# Fitting an antibody to a mixed surface on a sulfur carrier protein

A protein surface that mixes acids, bases and aromatic rings poses an awkward chemical problem. A binder has to displace water from it, compensate any charges it buries and fit the shape underneath. Here that surface is a patch of helices and loops on the molybdopterin synthase sulfur carrier subunit from the Bacteroidota/Chlorobiota group, and the binder is an antibody Fv.

Target sequence: MMVTVRLPGSLRSFAGNKSECSMDGATVDEVLQNLTKQYAGLRFQLYAESGELRRFVNIFVNKDDIRGLHAGHTNVRTGDVISIIPSIAGG

Starting design: VH: EVQLVESGGGLVQPKGSLKLSCAASGFTFSSYIMNWVRQAPGKGLEWVARIDRKSKNYVTYYADSVKDRFTISRDDSQSMLYLQMNNLKTEDTAMYYCVRGYFFYWGQGTSVTVSS VL: DIQMTQSPASLSASVGETVTITCRASGNLNGAPAWFQQKQGKSPQLLVYNTNTLKDGVPSRFSGSGSGTQYSLKINSLQPEDFGSYYCQHIDDTSATFGGGTKLEIK

Structure prediction before any mutation:
């Protein structure tokens, strides 16, 4: 599935200064893995040393927060938009 | 404090088997990916294997040099990481390190010698 | 898989000198590599990750830099405790790869 990943301003310098990226994947996890494979600097912006997604990183598929769906296992379809939205750090 | 304590190393003959253990404490073990890394005497570091968390169905990955001979596993209820090593070769002689997460914390290692 | 070629393999320097160790990747890392220190007889310790982020507790005389396929670890004003071996590393979701190492010895 080809989806659009929207990056917040704070992460764009790690992704060639792009506000959006086209990524392949069938789930949110797969898309994020492919994103960090292409832009390895995003790994520790999105994930803790444990491998878990950082608590202050919110992921949406279209309008829906994935925590209210199947989290990283949430399916995506071609044309979906994944938005990465950091909350206030120190939270 | 975080502790990773490896055990089970020793002297073994070629084609033999050995099982390494790593006892973890001071953190929520089940929340971390875990790795084994080895270092042959006088040589550099070589990543061996990784096992993910329960939320990722404990998926495993192996270096080509050990694939089909080594099996990484974990017991989250006991906070234990394991490495089952079968069909051992002299080139498997190394210090074996238990490594937490994206390599932020390392154990002290356990020594494995494969020799006739 | 990305391969890491580290240079030099060994380096002699005096206390107070500044040294630089380099790591060349077979593919573009986009700011990903880590650097480890291993003192004689000890396990490795993380110094720098994500190219230039110091792990908590690491002295500021260590710094990482680079982009694309070429990365460096710089040690300003060497101290006696800095002698040992240094390794660069790349991590992806299925593996990790270390450079061949640099042994830093006292001159």
């Amino acid at each position: 599935m080809m989806v659009t990943v929207r990056l917040p301003g704070s992460l764009r310098s790690f992704a060639g200064n792009k506000s959006e990226c086209s990524m392949d994947g069938a789930t949110v996890d797969e898309v994020l893995q492919n994103l960090t494979k292409q832009y390895a600097g995003l790994r520790f912006q999105l994930y803790a040393e444990s491998g878990e997604l950082r608590r202050f990183v919110n992921i949406f598929v279209n309008k829906d927060d994935i925590r209210g769906l199947h989290a990283g296992h949430t399916n995506v379809r071609t044309g979906d938009v994944i938005s990465i939205i950091p909350s206030i750090a120190g939270g | 404090e975080v502790q990773l304590v490896e055990s089970g190393g020793g002297l073994v003959q070629p084609k033999g088997s050995l099982k390494l253990s790593c006892a973890a404490s001071g953190f929520t073990f089940s929340s971390y990916i875990m790795n084994w890394v080895r270092q042959a005497p006088g040589k550099g570091l070589e990543w061996v294997a990784r096992i993910d968390r329960k939320s990722k169905n404990y998926v495993t990955y192996y270096a080509d040099s050990v694939k089909d001979r080594f099996t990484i596993s974990r017991d989250d209820s006991q906070s234990m990481l394991y490495l089952q090593m079968n069909n051992l070769k002299t080139e498997d002689t190394a210090m074996y390190y238990c490594v937490r997460g994206y390599f932020f914390y390392w154990g002290q290692g356990t020594s494995v010698t494969v020799s006739s | 898989d990305i391969q890491m070629t580290q240079s030099p393999a060994s380096l002699s320097a005096s206390v107070g000198e500044t040294v630089t160790i380099t790591c060349r990747a077979s593919g573009n890392l986009n700011g990903a590599p880590a650097w480890f220190q291993q003192k004689q007889g000890k396990s490795p310790q993380l110094l720098v990750y994500n190219t230039n982020t110091l792990k908590d507790g690491v002295p500021s005389r260590f710094s990482g830099s680079g982009s694309g396929t070429q990365y460096s670890l710089k040690i300003n004003s060497l101290q006696p405790e800095d002698f040992g071996s240094y390794y660069c590393q790349h991590i992806d979701d299925t593996s990790a790869t270390f450079g061949g190492g640099t042994k830093l010895e006292i001159k």

All structures and binding outcomes here are computer predictions, not measurements. H: and L: mark the antibody's heavy and light chains, each numbered sequentially, and unprefixed residues belong to the target. Each trial alters the incumbent, the best design so far.

## H:Y102S and L:A96S

H:Tyr102, in CDR-H3, lies against Arg43, Phe44, Glu49 and Gly51, hydrogen bonding to Arg43 and pairing backbones with Glu49. L:Ala96 has no lasting target contact. Do serines at both positions make the binder stick better?

No, predicted binding is far worse, and no reliable complex emerges. Losing the well-connected ring is the likely cause, though the paired substitutions cannot be separated.

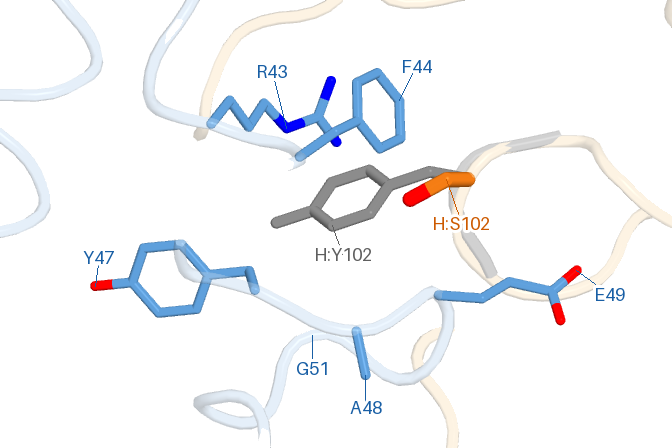
H:Y102S near Arg43, Phe44 and Glu49, with the old side chain gray, the new one orange and target residues blue. The close-ups each come from a single predicted structure, whose polar contacts are dashed; the discussion ignores those that don't recur across predictions.

## H:G101S and L:I91V

H:Gly101 only grazes Glu49, as L:Ile91 does Arg43. How would serine and valine, respectively, change engagement?

They weaken predicted engagement sharply, leaving no trustworthy pose. Such faint contacts do not explain this. Glycine may permit a loop shape that serine disfavors, but the valine could also be responsible.

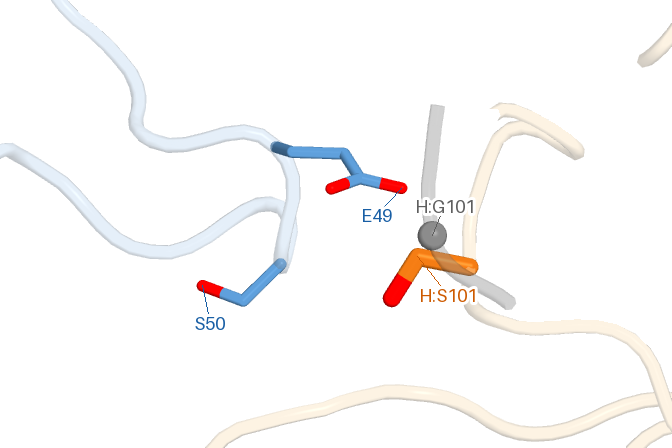
H:G101S beside Glu49 and Ser50.

## L:I91D and L:D93E

In CDR-L3, L:Ile91 brushes Arg43, while L:Asp93 just reaches Gln33 and Arg43. With aspartate at the first position and glutamate at the second, is binding tighter or looser?

Tighter, by prediction, and both substitutions enter the incumbent. The backbone of L:Asp91 hydrogen bonds to Arg43. L:Glu93 forms a salt bridge with that arginine, hydrogen bonds to Thr36 and rests against Gln33. Added negative charge and longer reach plausibly suit this basic spot.

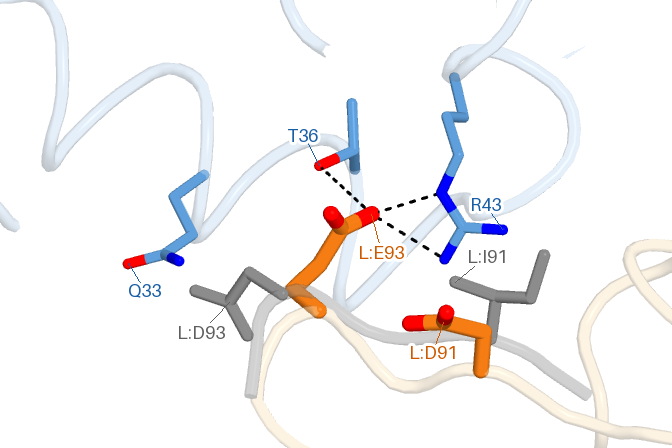
L:I91D and L:D93E with Gln33, Thr36 and Arg43.

## H:S55R and L:N30Y

The backbone of H:Ser55 hydrogen bonds to His73. L:Asn30 bonds to the Gln38 backbone and pairs its own backbone with Gly41. What happens when they become arginine and tyrosine?

Predicted binding goes up, and both carry forward. H:Arg55 makes a salt bridge with Asp29, and L:Tyr30 settles against Tyr39. Charge pairing, aromatic packing or both may outweigh the hydrogen bonds given up.

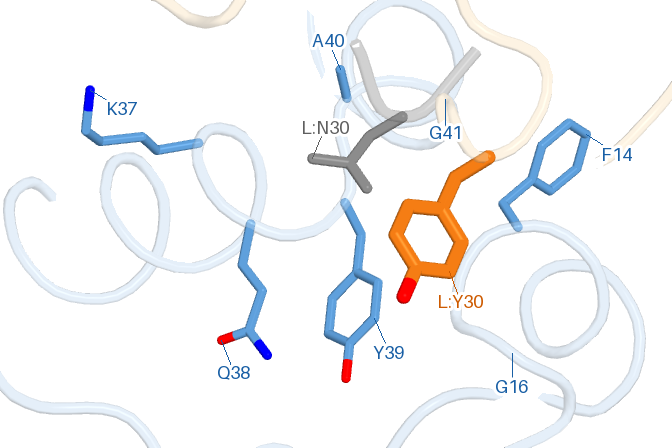
L:N30Y near Gln38, Tyr39 and Gly41.

## H:Y32P

H:Tyr32, in CDR-H1, rests against Ser50. What is the binding outcome of putting proline here?

A predicted improvement, so proline joins the incumbent. It still touches Ser50, while H:Arg55 gains a backbone hydrogen bond to His73 and H:Tyr102 regains contact with Gly51. Proline restricts the backbone and may hold the loop in a shape that fits.

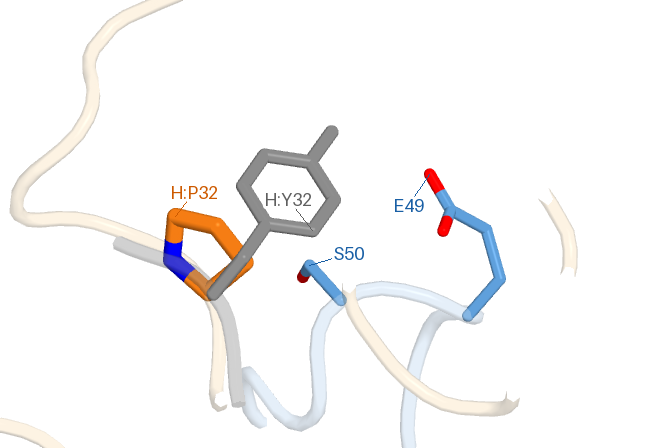
H:Y32P beside Glu49 and Ser50.

## H:P32L

H:Pro32 now supplies the Ser50 contact. Does leucine make the binder stick better?

No, modelled binding is much worse. Leucine touches both Glu49 and Ser50, but hydrogen bonds vanish between H:Ser31 and Glu52, H:Ile33 and Ser50, and H:Arg55 and His73. The larger tyrosine was workable here, so loop geometry seems a better explanation than size alone.

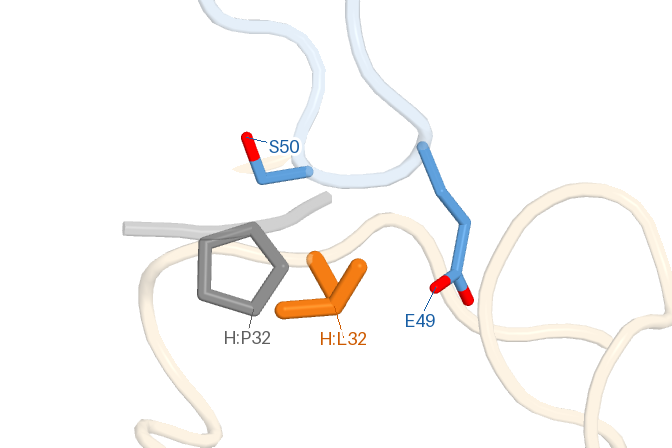
H:P32L next to Glu49 and Ser50.

## L:D92I

L:Asp92 forms a salt bridge with Lys37. How would isoleucine change engagement?

It greatly weakens predicted engagement. Isoleucine meets Ala40 but cannot pair with the lysine, and hydrogen bonds from L:Glu93 to Thr36 and L:Thr94 to Lys37 also disappear. The aspartate probably anchors this polar stretch of CDR-L3.

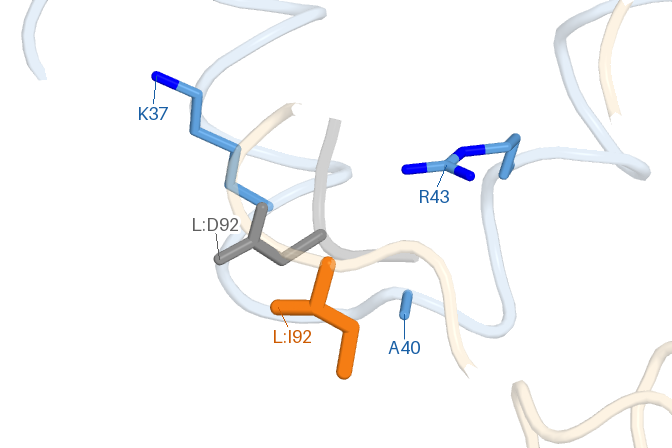
L:D92I among Lys37, Ala40 and Arg43.

## L:A32F

Little L:Ala32 sits against Ala40. Is a phenylalanine variant a tighter or looser binder than the incumbent?

Far looser, in the prediction. The ring reaches Ala40, Arg43 and Phe44, yet the heavy chain loses backbone hydrogen bonds to Ser50 and His73, along with H:Tyr102's packing against Glu49. The extra bulk may wedge the partners out of alignment.

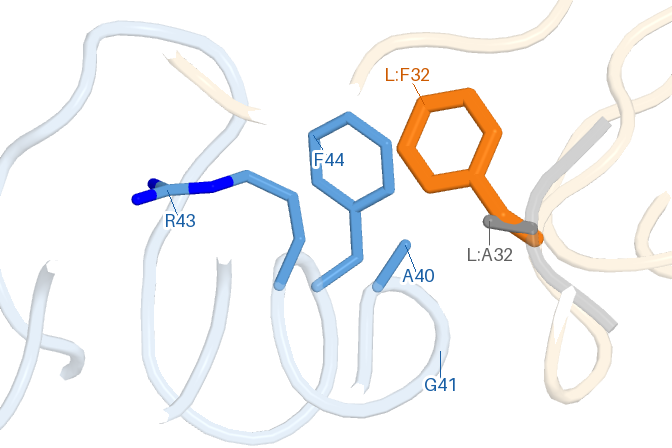
L:A32F with Ala40, Arg43 and Phe44.

## L:D91E

In the incumbent, L:Asp91 nestles against Arg43, making a salt bridge as well as its backbone hydrogen bond. What happens with glutamate?

Predicted binding goes down. The packing and backbone bond survive, but the salt bridge does not. With charge unchanged, the extra methylene probably misplaces the carboxylate.

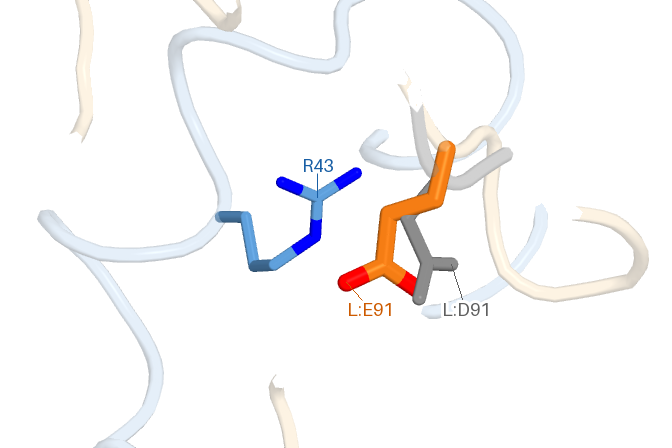
L:D91E beside Arg43.

## H:I33Y and L:D92Y

H:Ile33 pairs backbones with Ser50, and L:Asp92 pairs charges with Lys37. What is the outcome of making both tyrosine?

A large predicted reduction, with no dependable pose. Removing the lysine's partner fits the earlier isoleucine result, although a bulky ring at H:33 may contribute too.

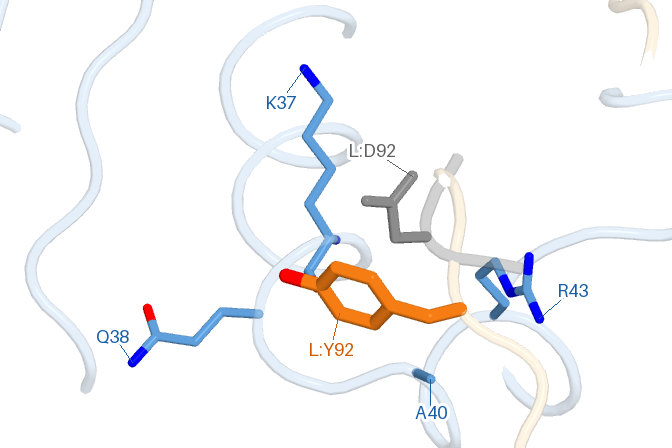
L:D92Y near Lys37, Gln38, Ala40 and Arg43.

## H:R100Y

H:Arg100 makes a salt bridge with Glu49. Does tyrosine help the binder stick?

No, predicted binding stays roughly where it was, and the incumbent keeps arginine. Tyrosine lies against Glu49 and Ser50, while H:Tyr105 picks up a hydrogen bond to Glu49. These contacts may compensate for the lost charge pair.

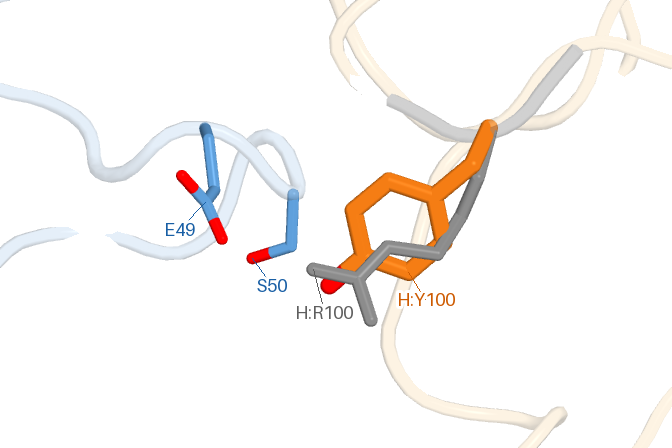
H:R100Y beside Glu49 and Ser50.

## H:Y102L and L:Y30D

H:Tyr102 spans Arg43, Phe44, Glu49 and Gly51. L:Tyr30 rests on Gln38 and Tyr39 and pairs backbones with Gly41. How would leucine and aspartate, respectively, change engagement?

Predicted engagement weakens severely, and no convincing complex forms. Leucine lacks the ring's flat face, and aspartate puts charge where an aromatic group sat. Either could account for the loss.

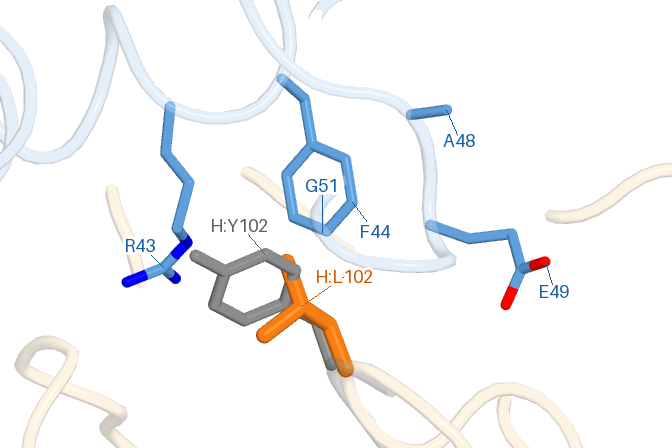
H:Y102L near Arg43, Phe44, Glu49 and Gly51.

## H:I33F and L:Y30N

H:Ile33 holds Ser50 through its backbone, while L:Tyr30 contacts Gln38, Tyr39 and Gly41. With phenylalanine at the former and the original asparagine at the latter, is binding tighter or looser?

Looser, as modelled. H:Phe33 keeps the backbone bond and adds packing against Ser50 and Gly51. L:Asn30 bonds to the Gln38 and Gly41 backbones but gives up Tyr39. Elsewhere, L:Asp91 loses its Arg43 salt bridge and H:Tyr61 its Gln33 hydrogen bond, suggesting a shifted fit that either substitution could cause.

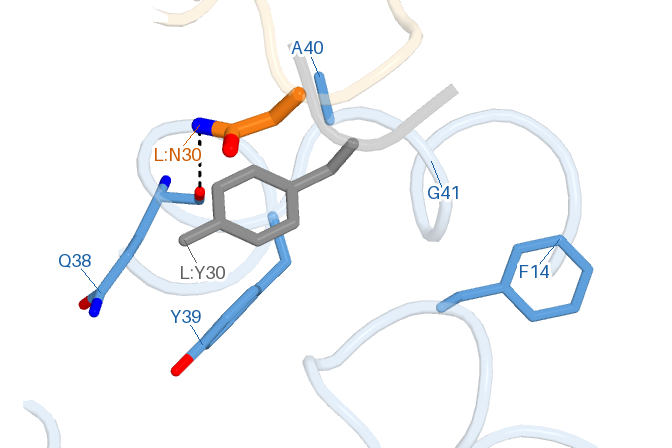
L:Y30N with Gln38, Tyr39 and Gly41.

## H:F104G and L:Y30F

H:Phe104 leans on Phe44 and Glu49, and L:Tyr30 on Gln38 and Tyr39. What happens when they become glycine and phenylalanine, respectively?

Predicted binding drops steeply. Glycine makes no lasting contact, L:Phe30 touches Gly16 and Tyr39, and heavy-chain hydrogen bonds to Ser50, Glu52 and His73 disappear. Uncovering Phe44 seems the likelier cause, but the missing tyrosine hydroxyl may matter too.

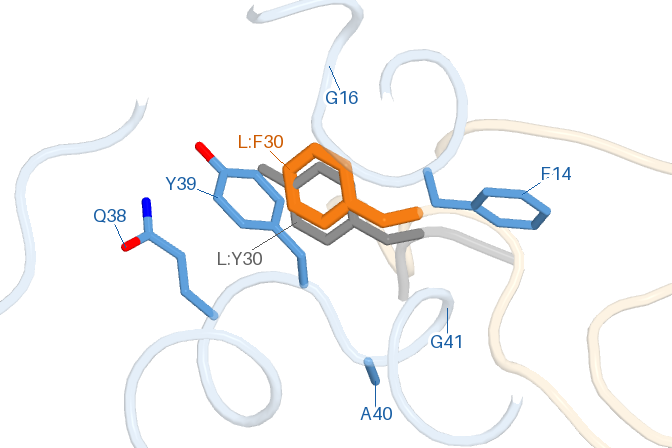
L:Y30F near Gly16, Gln38 and Tyr39.

## H:P32L and H:Y102T

H:Pro32 touches Ser50, and H:Tyr102 stretches from Arg43 and Phe44 to Glu49 and Gly51. What is the outcome of leucine and threonine in their places?

A large predicted reduction, without a credible pose. The leucine was already costly alone, so threonine's share is unclear.

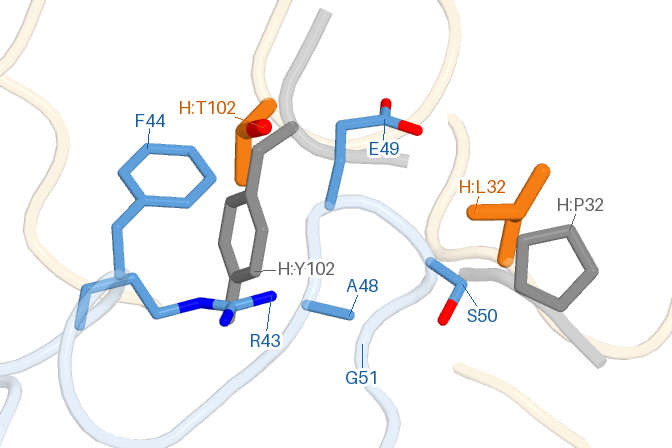
H:P32L and H:Y102T with Arg43, Phe44, Glu49 and Ser50.

## What this target wants

The best design carries H:Y32P, H:S55R, L:N30Y, L:I91D and L:D93E. It is predicted to bind far better than the starting antibody, with a confidently modelled interface.

Final design: VH: EVQLVESGGGLVQPKGSLKLSCAASGFTFSSPIMNWVRQAPGKGLEWVARIDRKRKNYVTYYADSVKDRFTISRDDSQSMLYLQMNNLKTEDTAMYYCVRGYFFYWGQGTSVTVSS VL: DIQMTQSPASLSASVGETVTITCRASGNLYGAPAWFQQKQGKSPQLLVYNTNTLKDGVPSRFSGSGSGTQYSLKINSLQPEDFGSYYCQHDDETSATFGGGTKLEIK

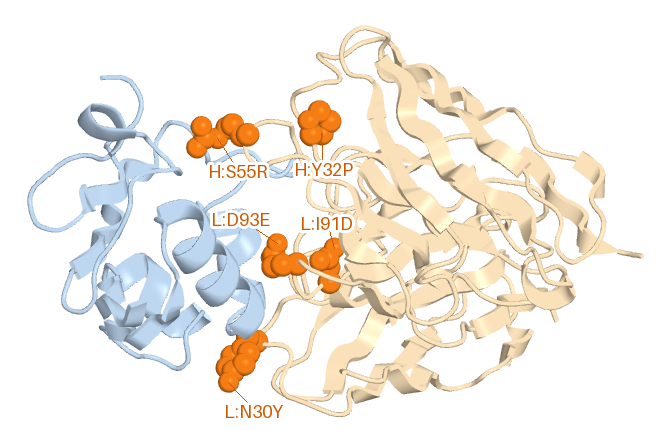
The final complex, with the target pale blue, the binder pale orange and side chains that differ from the start as orange spheres.

The predictions favor acids in CDR-L3 facing the target's bases: L:Asp92 for Lys37, and L:Asp91 and L:Glu93 for Arg43. Length matters, since aspartate outperforms glutamate at L:91. Across the site, H:Arg55 supplies a positive partner for Asp29, while Glu49 accepts arginine or tyrosine at H:100 about equally.

Aromatic rings appear to carry the packing, with H:Tyr102 and H:Phe104 on Phe44 and Glu49, and L:Tyr30 on Tyr39. That evidence comes from paired substitutions, so individual contributions remain uncertain. Single substitutions support proline at H:32 and a small residue at L:32.

The predictions argue against hydrophobic replacements for L:Asp92 and against stripping out those rings, and they suggest caution with H:Gly101 and with aromatics at H:33. Above all, they disfavor gaining local contacts at the expense of the backbone hydrogen bonds to Ser50 and His73.